The target was a phage lysozyme with the sequence: MGNYDAAALKAELTRDEGRRSRIYVDTVGKVSGGIGRNLTDKGFRDNEIDLMYQNDIAETEAWLDRNLPWWRSLDPVRQRVMMNMAFNMQGKLLTFVNTLAAIKRGDYAAAADGMLASKWASQVGARATRLASMMRSGA

The starting design was an 81-residue minibinder: MRGLSLRERLRRAMGLDDDGFEDFLEAFDETIPLEKLSREERKRRLREIAEVYSPEVVEILYEIIVVQPGPRSLRERLERD

Co-folded model of the target and the binder:
Amino acid sequence: MGNYDAAALKAELTRDEGRRSRIYVDTVGKVSGGIGRNLTDKGFRDNEIDLMYQNDIAETEAWLDRNLPWWRSLDPVRQRVMMNMAFNMQGKLLTFVNTLAAIKRGDYAAAADGMLASKWASQVGARATRLASMMRSGA
Amino acid sequence: MRGLSLRERLRRAMGLDDDGFEDFLEAFDETIPLEKLSREERKRRLREIAEVYSPEVVEILYEIIVVQPGPRSLRERLERD
């Protein structure tokens, strides 16, 4: 028994369900997105999570390359600190005026102090403590 | 970009939404209180941070911070009256 036309079905389902990059509440109260994916009940599969992560990392790297390109000159540990912070807050990282200047000049103790004194630190707690330790020590 | 206020140009160059931009203004004013600095001091402080931010952001900041006269904070310099 035959195969249905996959391209036709995709066109039909895209028309009938929509193609949504933003979540929405469907007609029965479920959070949905994509092409009619009931996210409330189905969530995301591991391969979808990995793809989203890959895309989000690429976007974060591109953002740092555009806005704070000197991040590439840091040692690998402090590169991970920059990526973690940018992943978490993206554009709000630019509010760290003195901290970023300290990182750029290699004053990592001052940078760590600035990270811990921030409003961000009070919001994320232990995450900020760990990242500030990595910034200070390079380990 | 053309026809946009300096505030909107800076916000867009930094890639910030309205809330993030308000956080930046608050942090900047706490860090670099422009209203307490002479024009030469404002130029010096901008040079100290110029390599931190993108050239587009620095160019807009120069226009706001150095070109505009008077003892006003960054937030005040971006307000239209």

The site was a largely helical surface where the target's Gly91, Leu94, Thr95, Val97 and Leu100 lay among lysines and other polar residues. All structures and outcomes were computed, with each mutation's effect inferred from predictions rather than measured. Each design was built on, and compared with, the best one so far, called the reference.

## Design 1: A27E and I49M

Binder Ala27, in helix 2, rested against target Thr95, while Ile49, in helix 3, grazed target Val97. Together, A27E and I49M were computed to be favorable, and both were carried forward. Neither new side chain made a firm contact, so the cause was unclear. Elsewhere, binder Glu51 and Val52 gained contacts with target Lys104, while Asp23 lost its salt bridge to target Lys92.

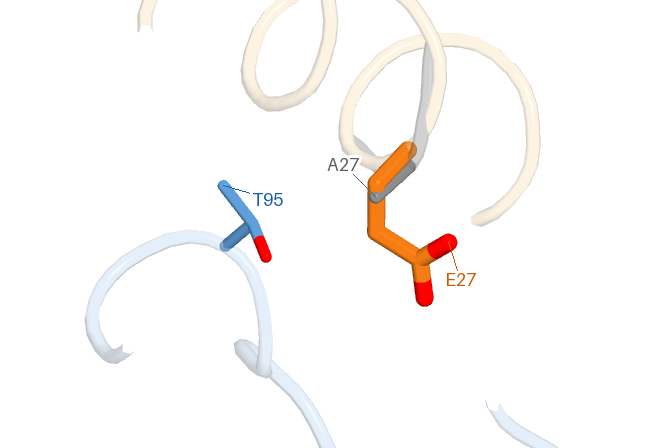
A27E beside target Thr95, with the old side chain gray, the new one orange and target residues blue. Each close-up shows one of several predicted models, with close polar atoms joined by dashes; only those that persist from model to model count as bonds in the text.

## Design 2: F24Q

F24Q replaced a helix 2 ring that lay against target Thr95. The mutation was computed to be strongly unfavorable, and the binder could not be placed reliably. Polar, flexible glutamine probably could not replace the ring's broad nonpolar surface.

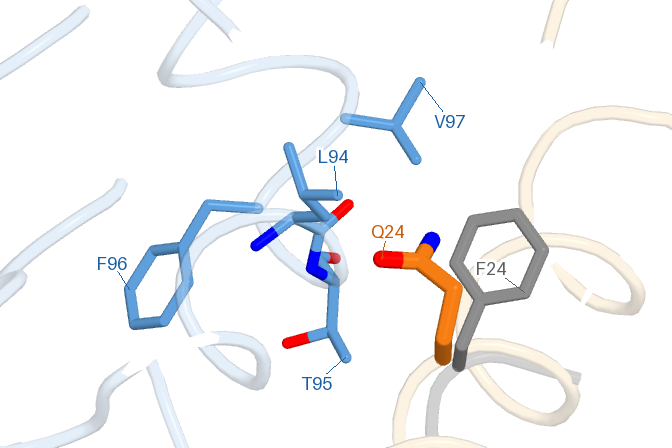
F24Q, overlaid on the earlier pose, near target Leu94, Thr95, Phe96 and Val97.

## Design 3: Y53R

Binder Tyr53, in the loop after helix 3, leaned on target Leu94 and hydrogen-bonded to its backbone. Y53R was also computed to be highly unfavorable, leaving the binding mode uncertain. A positive charge was probably costly in this hydrophobic spot.

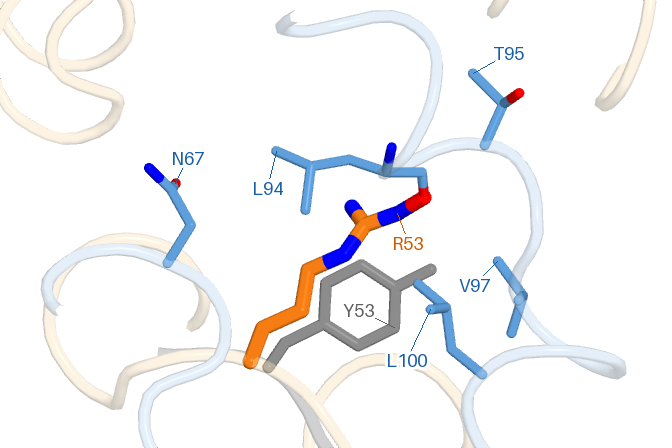
Y53R among target Asn67, Leu94, Thr95, Val97 and Leu100.

## Design 4: M14S and G20D

Binder Met14, in helix 1, packed against target Leu94, and Gly20, in helix 2, skimmed target Lys92 and Thr95. Combining M14S with G20D was computed to be unfavorable. Ser14 made a backbone hydrogen bond to target Trp63 but no longer reached Leu94, and Asp20 only brushed Lys92. Lost hydrophobic packing was a plausible cause, although the mutations were not separated.

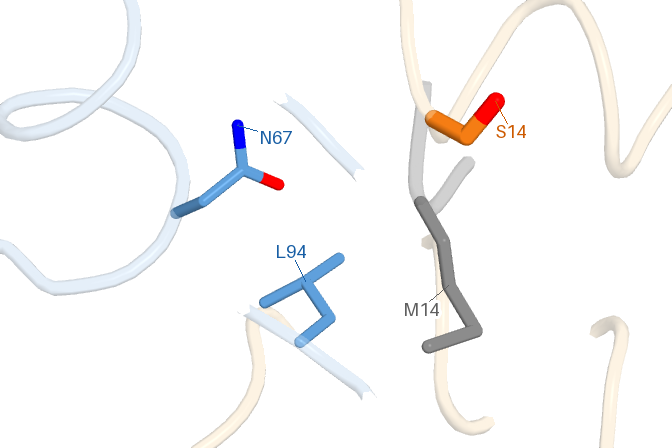
M14S beside target Asn67 and Leu94.

## Design 5: I32V and E51W

I32V shortened a loop residue that grazed target Val97, and E51W replaced a helix 3 residue with a backbone hydrogen bond to target Lys104. The pair was computed to be very unfavorable, with no dependable placement. Losing an acid beside a lysine may have contributed, as may tryptophan's bulk or valine's shorter reach.

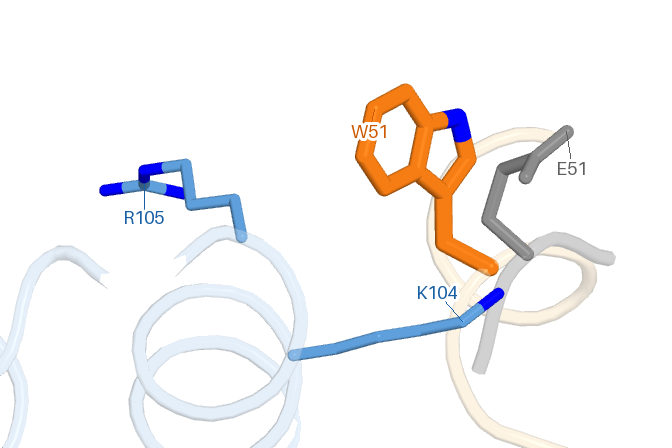
E51W near target Lys104 and Arg105.

## Design 6: G20Q and E79R

Binder Gly20 only skimmed target Lys92 and Thr95, and Glu79, near the C-terminus, had no lasting contact. G20Q with E79R was computed to be strongly favorable, giving a new reference. Gln20 packed against target Gln90, and binder Leu16, Thr31 and Tyr53 gained packing on target Trp63, Thr95 and Val97, respectively. Glutamine may have extended the interface and steadied the helix, but an indirect effect of Arg79, which stayed clear of the target, remained possible.

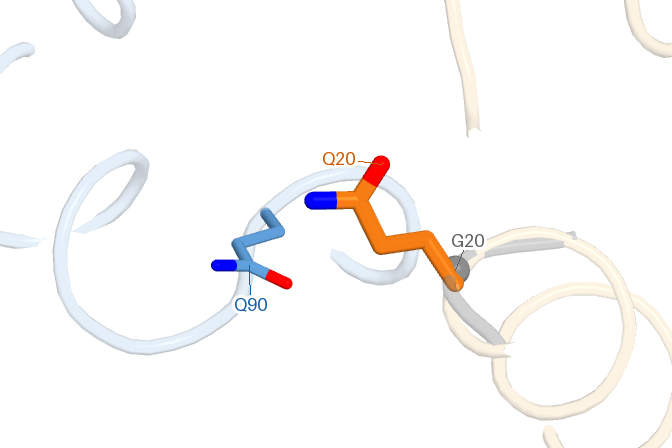
G20Q beside target Gln90, with the old binder overlaid on the new pose.

## Design 7: E27I

In the new reference, binder Glu27 lay against target Lys92 and Thr95 and formed a salt bridge with target Lys119. E27I was computed to be unfavorable. Isoleucine kept the packing but could not pair with the lysine, suggesting that the charge mattered.

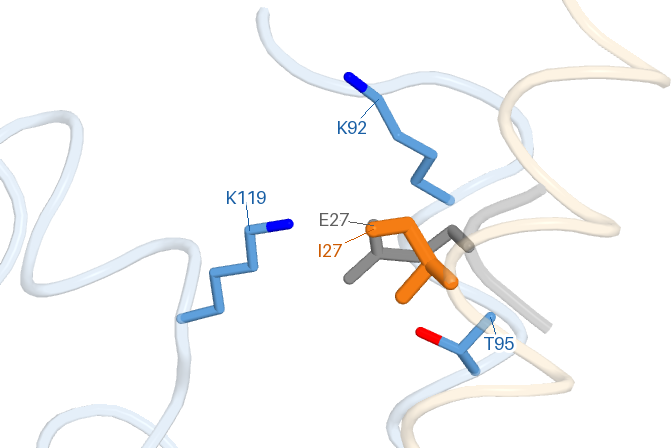
E27I among target Lys92, Thr95 and Lys119.

## Design 8: E27D and M49I

E27D shortened the acid that reached target Lys119, while M49I reverted a methionine now resting on target Val97. This combination was computed to be severely unfavorable and yielded no trustworthy arrangement. Either shorter side chain might have fallen short of its partner.

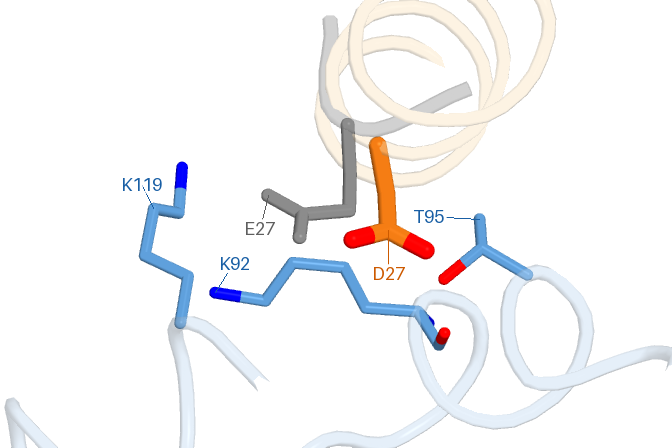
E27D, overlaid on the earlier pose, near target Lys92, Thr95 and Lys119.

## Design 9: F24Y and Y53V

Binder Phe24 covered target Gly91 and Thr95, while Tyr53 contacted target Leu94 and Val97. F24Y with Y53V was computed to be roughly neutral and was not kept. Tyr24 preserved the ring's packing. Val53 touched the target only lightly, but binder Ser54 gained hydrogen bonds to target Arg66 and Asn67, perhaps compensating.

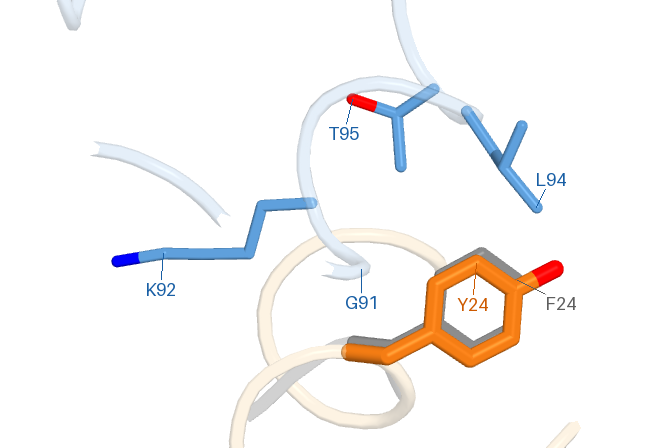
F24Y against target Gly91, Lys92, Leu94 and Thr95.

## Design 10: M14Q and G15S

Binder Met14 packed on target Leu94 and made backbone hydrogen bonds to target Trp63 and Asn67; the adjoining loop residue, Gly15, brushed target Trp63 and Arg66. M14Q with G15S was computed to be markedly unfavorable. The contacts did not explain this, since Gln14 retained them and Ser15 added a hydrogen bond to Arg66. The turn may have needed glycine's backbone freedom.

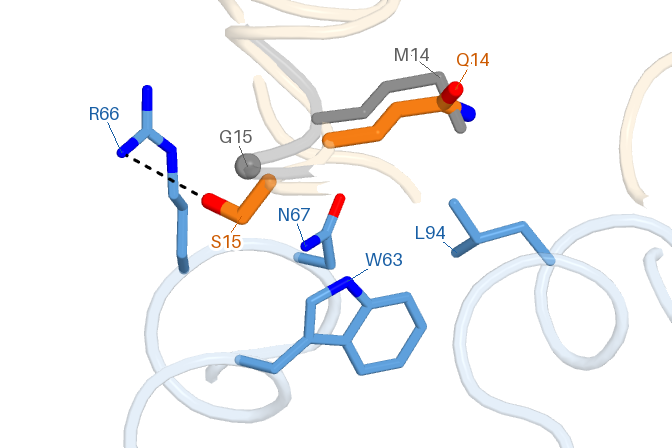
M14Q and G15S near target Trp63, Arg66, Asn67 and Leu94.

## Design 11: M14H and D23E

M14H altered the same contact with target Leu94, and D23E lengthened a helix 2 acid lying against target Lys92. Their joint effect was computed to be negligible, so the reference stood. His14 kept methionine's contacts and added a hydrogen bond to target Asn67, while Glu23 only grazed Lys92. Position 14 apparently tolerated some polarity.

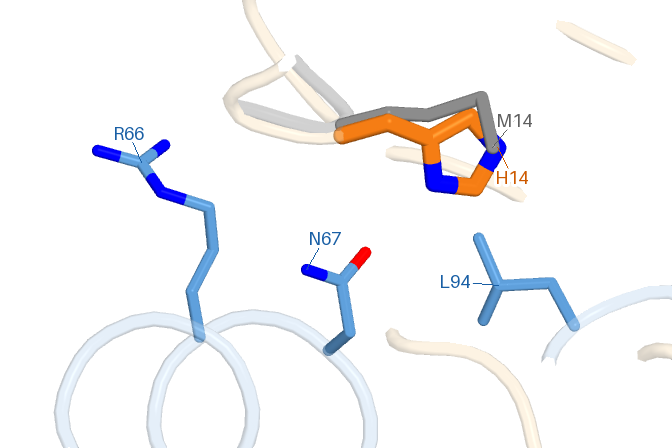
M14H near target Arg66, Asn67 and Leu94.

## Design 12: Y53M

Binder Tyr53 still packed against target Leu94 and Val97, hydrogen-bonding to the Leu94 backbone. Y53M was computed to be favorable and joined the reference. Met53 kept only the packing on Leu94, so the hydrogen bond appeared dispensable. A flexible, uncharged side chain may have fitted this surface more easily than a rigid ring.

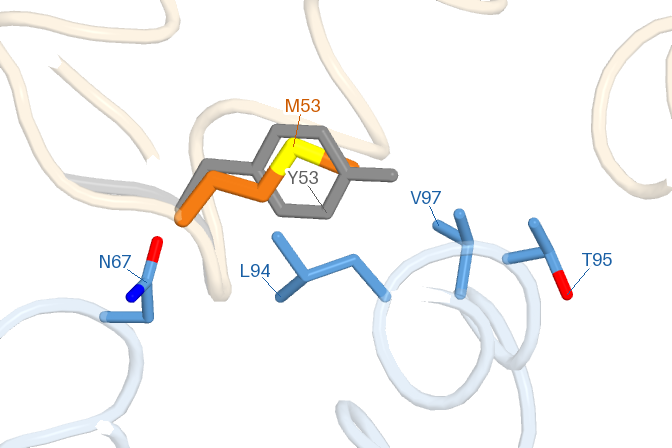
Y53M among target Asn67, Leu94, Thr95 and Val97.

## Design 13: E30L and S54Y

Binder Glu30, in helix 2, formed a salt bridge with target Lys119, and the loop residue Ser54 lightly touched target Arg66 and Asn67. E30L with S54Y was computed to be strongly unfavorable. Tyr54 packed on both its neighbors, but binder Leu30 and Glu27 made no salt bridge to Lys119, and Gln20 and Thr31 lost their packing. Helix 2 seemed to have loosened, though either mutation could have been responsible.

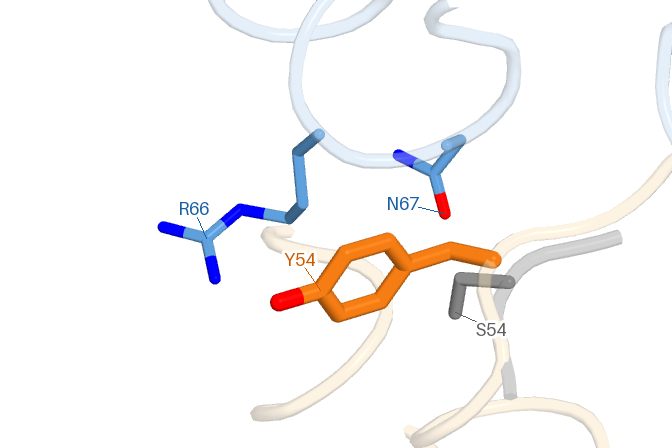
S54Y beside target Arg66 and Asn67.

## Design 14: D19E and F24Y

D19E changed a helix 2 residue without a persistent contact, while F24Y added a hydroxyl to the ring over target Gly91 and Thr95. The pair was computed to make little difference and was dropped. Glu19 remained unengaged, and Tyr24 kept the packing and also reached target Leu94, suggesting that either ring served.

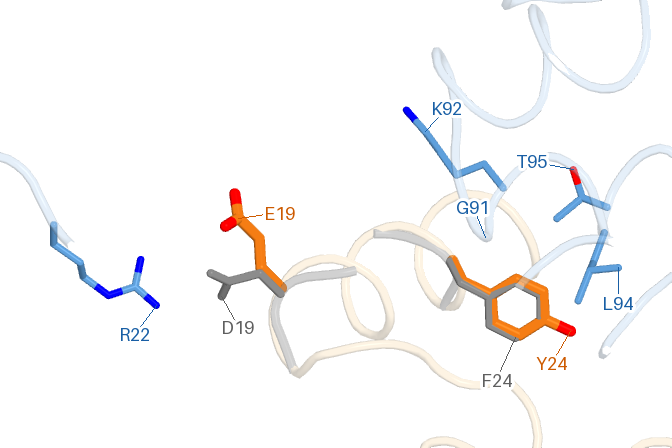
F24Y and D19E, with target Arg22, Gly91, Lys92, Leu94 and Thr95.

## Design 15: E27N

E27N put a shorter, neutral amide in place of the acid paired with target Lys119. It was computed to be unfavorable. Asn27 still packed on target Lys92 and Thr95 and hydrogen-bonded to the latter, but this apparently did not make up for the salt bridge.

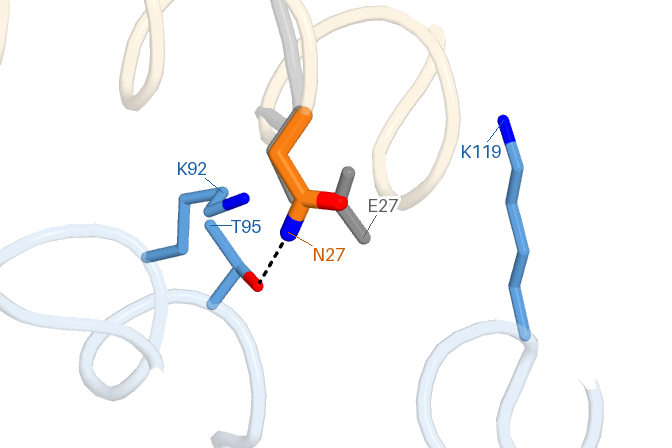
E27N among target Lys92, Thr95 and Lys119.

## Design 16: V57T

Binder Val57, in helix 4, just reached target Asn67. V57T was computed to be essentially neutral and was not adopted. Thr57 made no consistent contact, as suited a peripheral position.

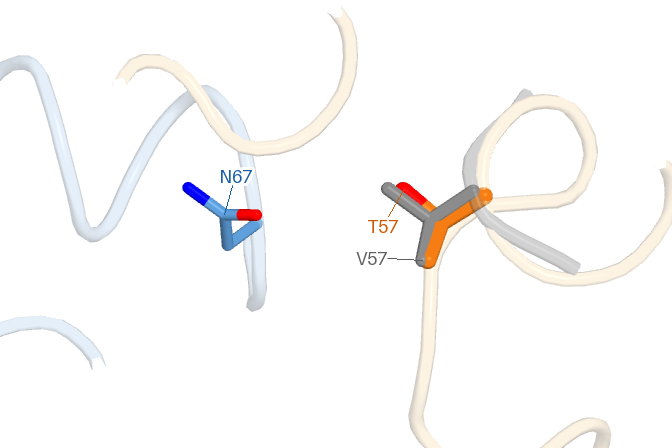
V57T near target Asn67.

## The final design

Design 12, carrying G20Q, A27E, I49M, Y53M and E79R, was the best overall, with a confidently predicted interface that was computed to be far more favorable than the start.

Its sequence was: MRGLSLRERLRRAMGLDDDQFEDFLEEFDETIPLEKLSREERKRRLREMAEVMSPEVVEILYEIIVVQPGPRSLRERLRRD

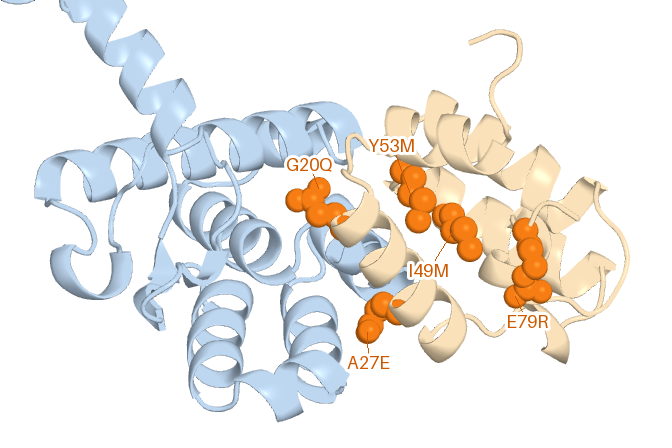
The final complex, with the target pale blue, the binder pale orange and side chains that differ from the start as orange spheres.

The predictions favored an aromatic ring at binder position 24 over target Gly91 and Thr95, methionine at 53 against target Leu94, and methionine or possibly histidine at 14 beside it. They favored glutamate at 27 and, less certainly, at 30, both paired with target Lys119. Gln20 on target Gln90 and Met49 on target Val97 belonged to favorable pairs but were never tested alone. Binder Val52 on target Trp70, Leu100 and Ala101, and backbone hydrogen bonds from binder residues 12–14 and 51–52, filled out the modelled interface.

The predictions disfavored glutamine at binder position 24, arginine at 53, and isoleucine or asparagine at 27. Paired mutations also counseled caution about shrinking Met14, shortening Glu27 or Met49, and replacing Gly15 or Glu51. Extra hydrogen bonds did not reliably help; the predictions mainly favored nonpolar cover around target Leu94 and Thr95, bordered by acids long enough to reach target Lys119.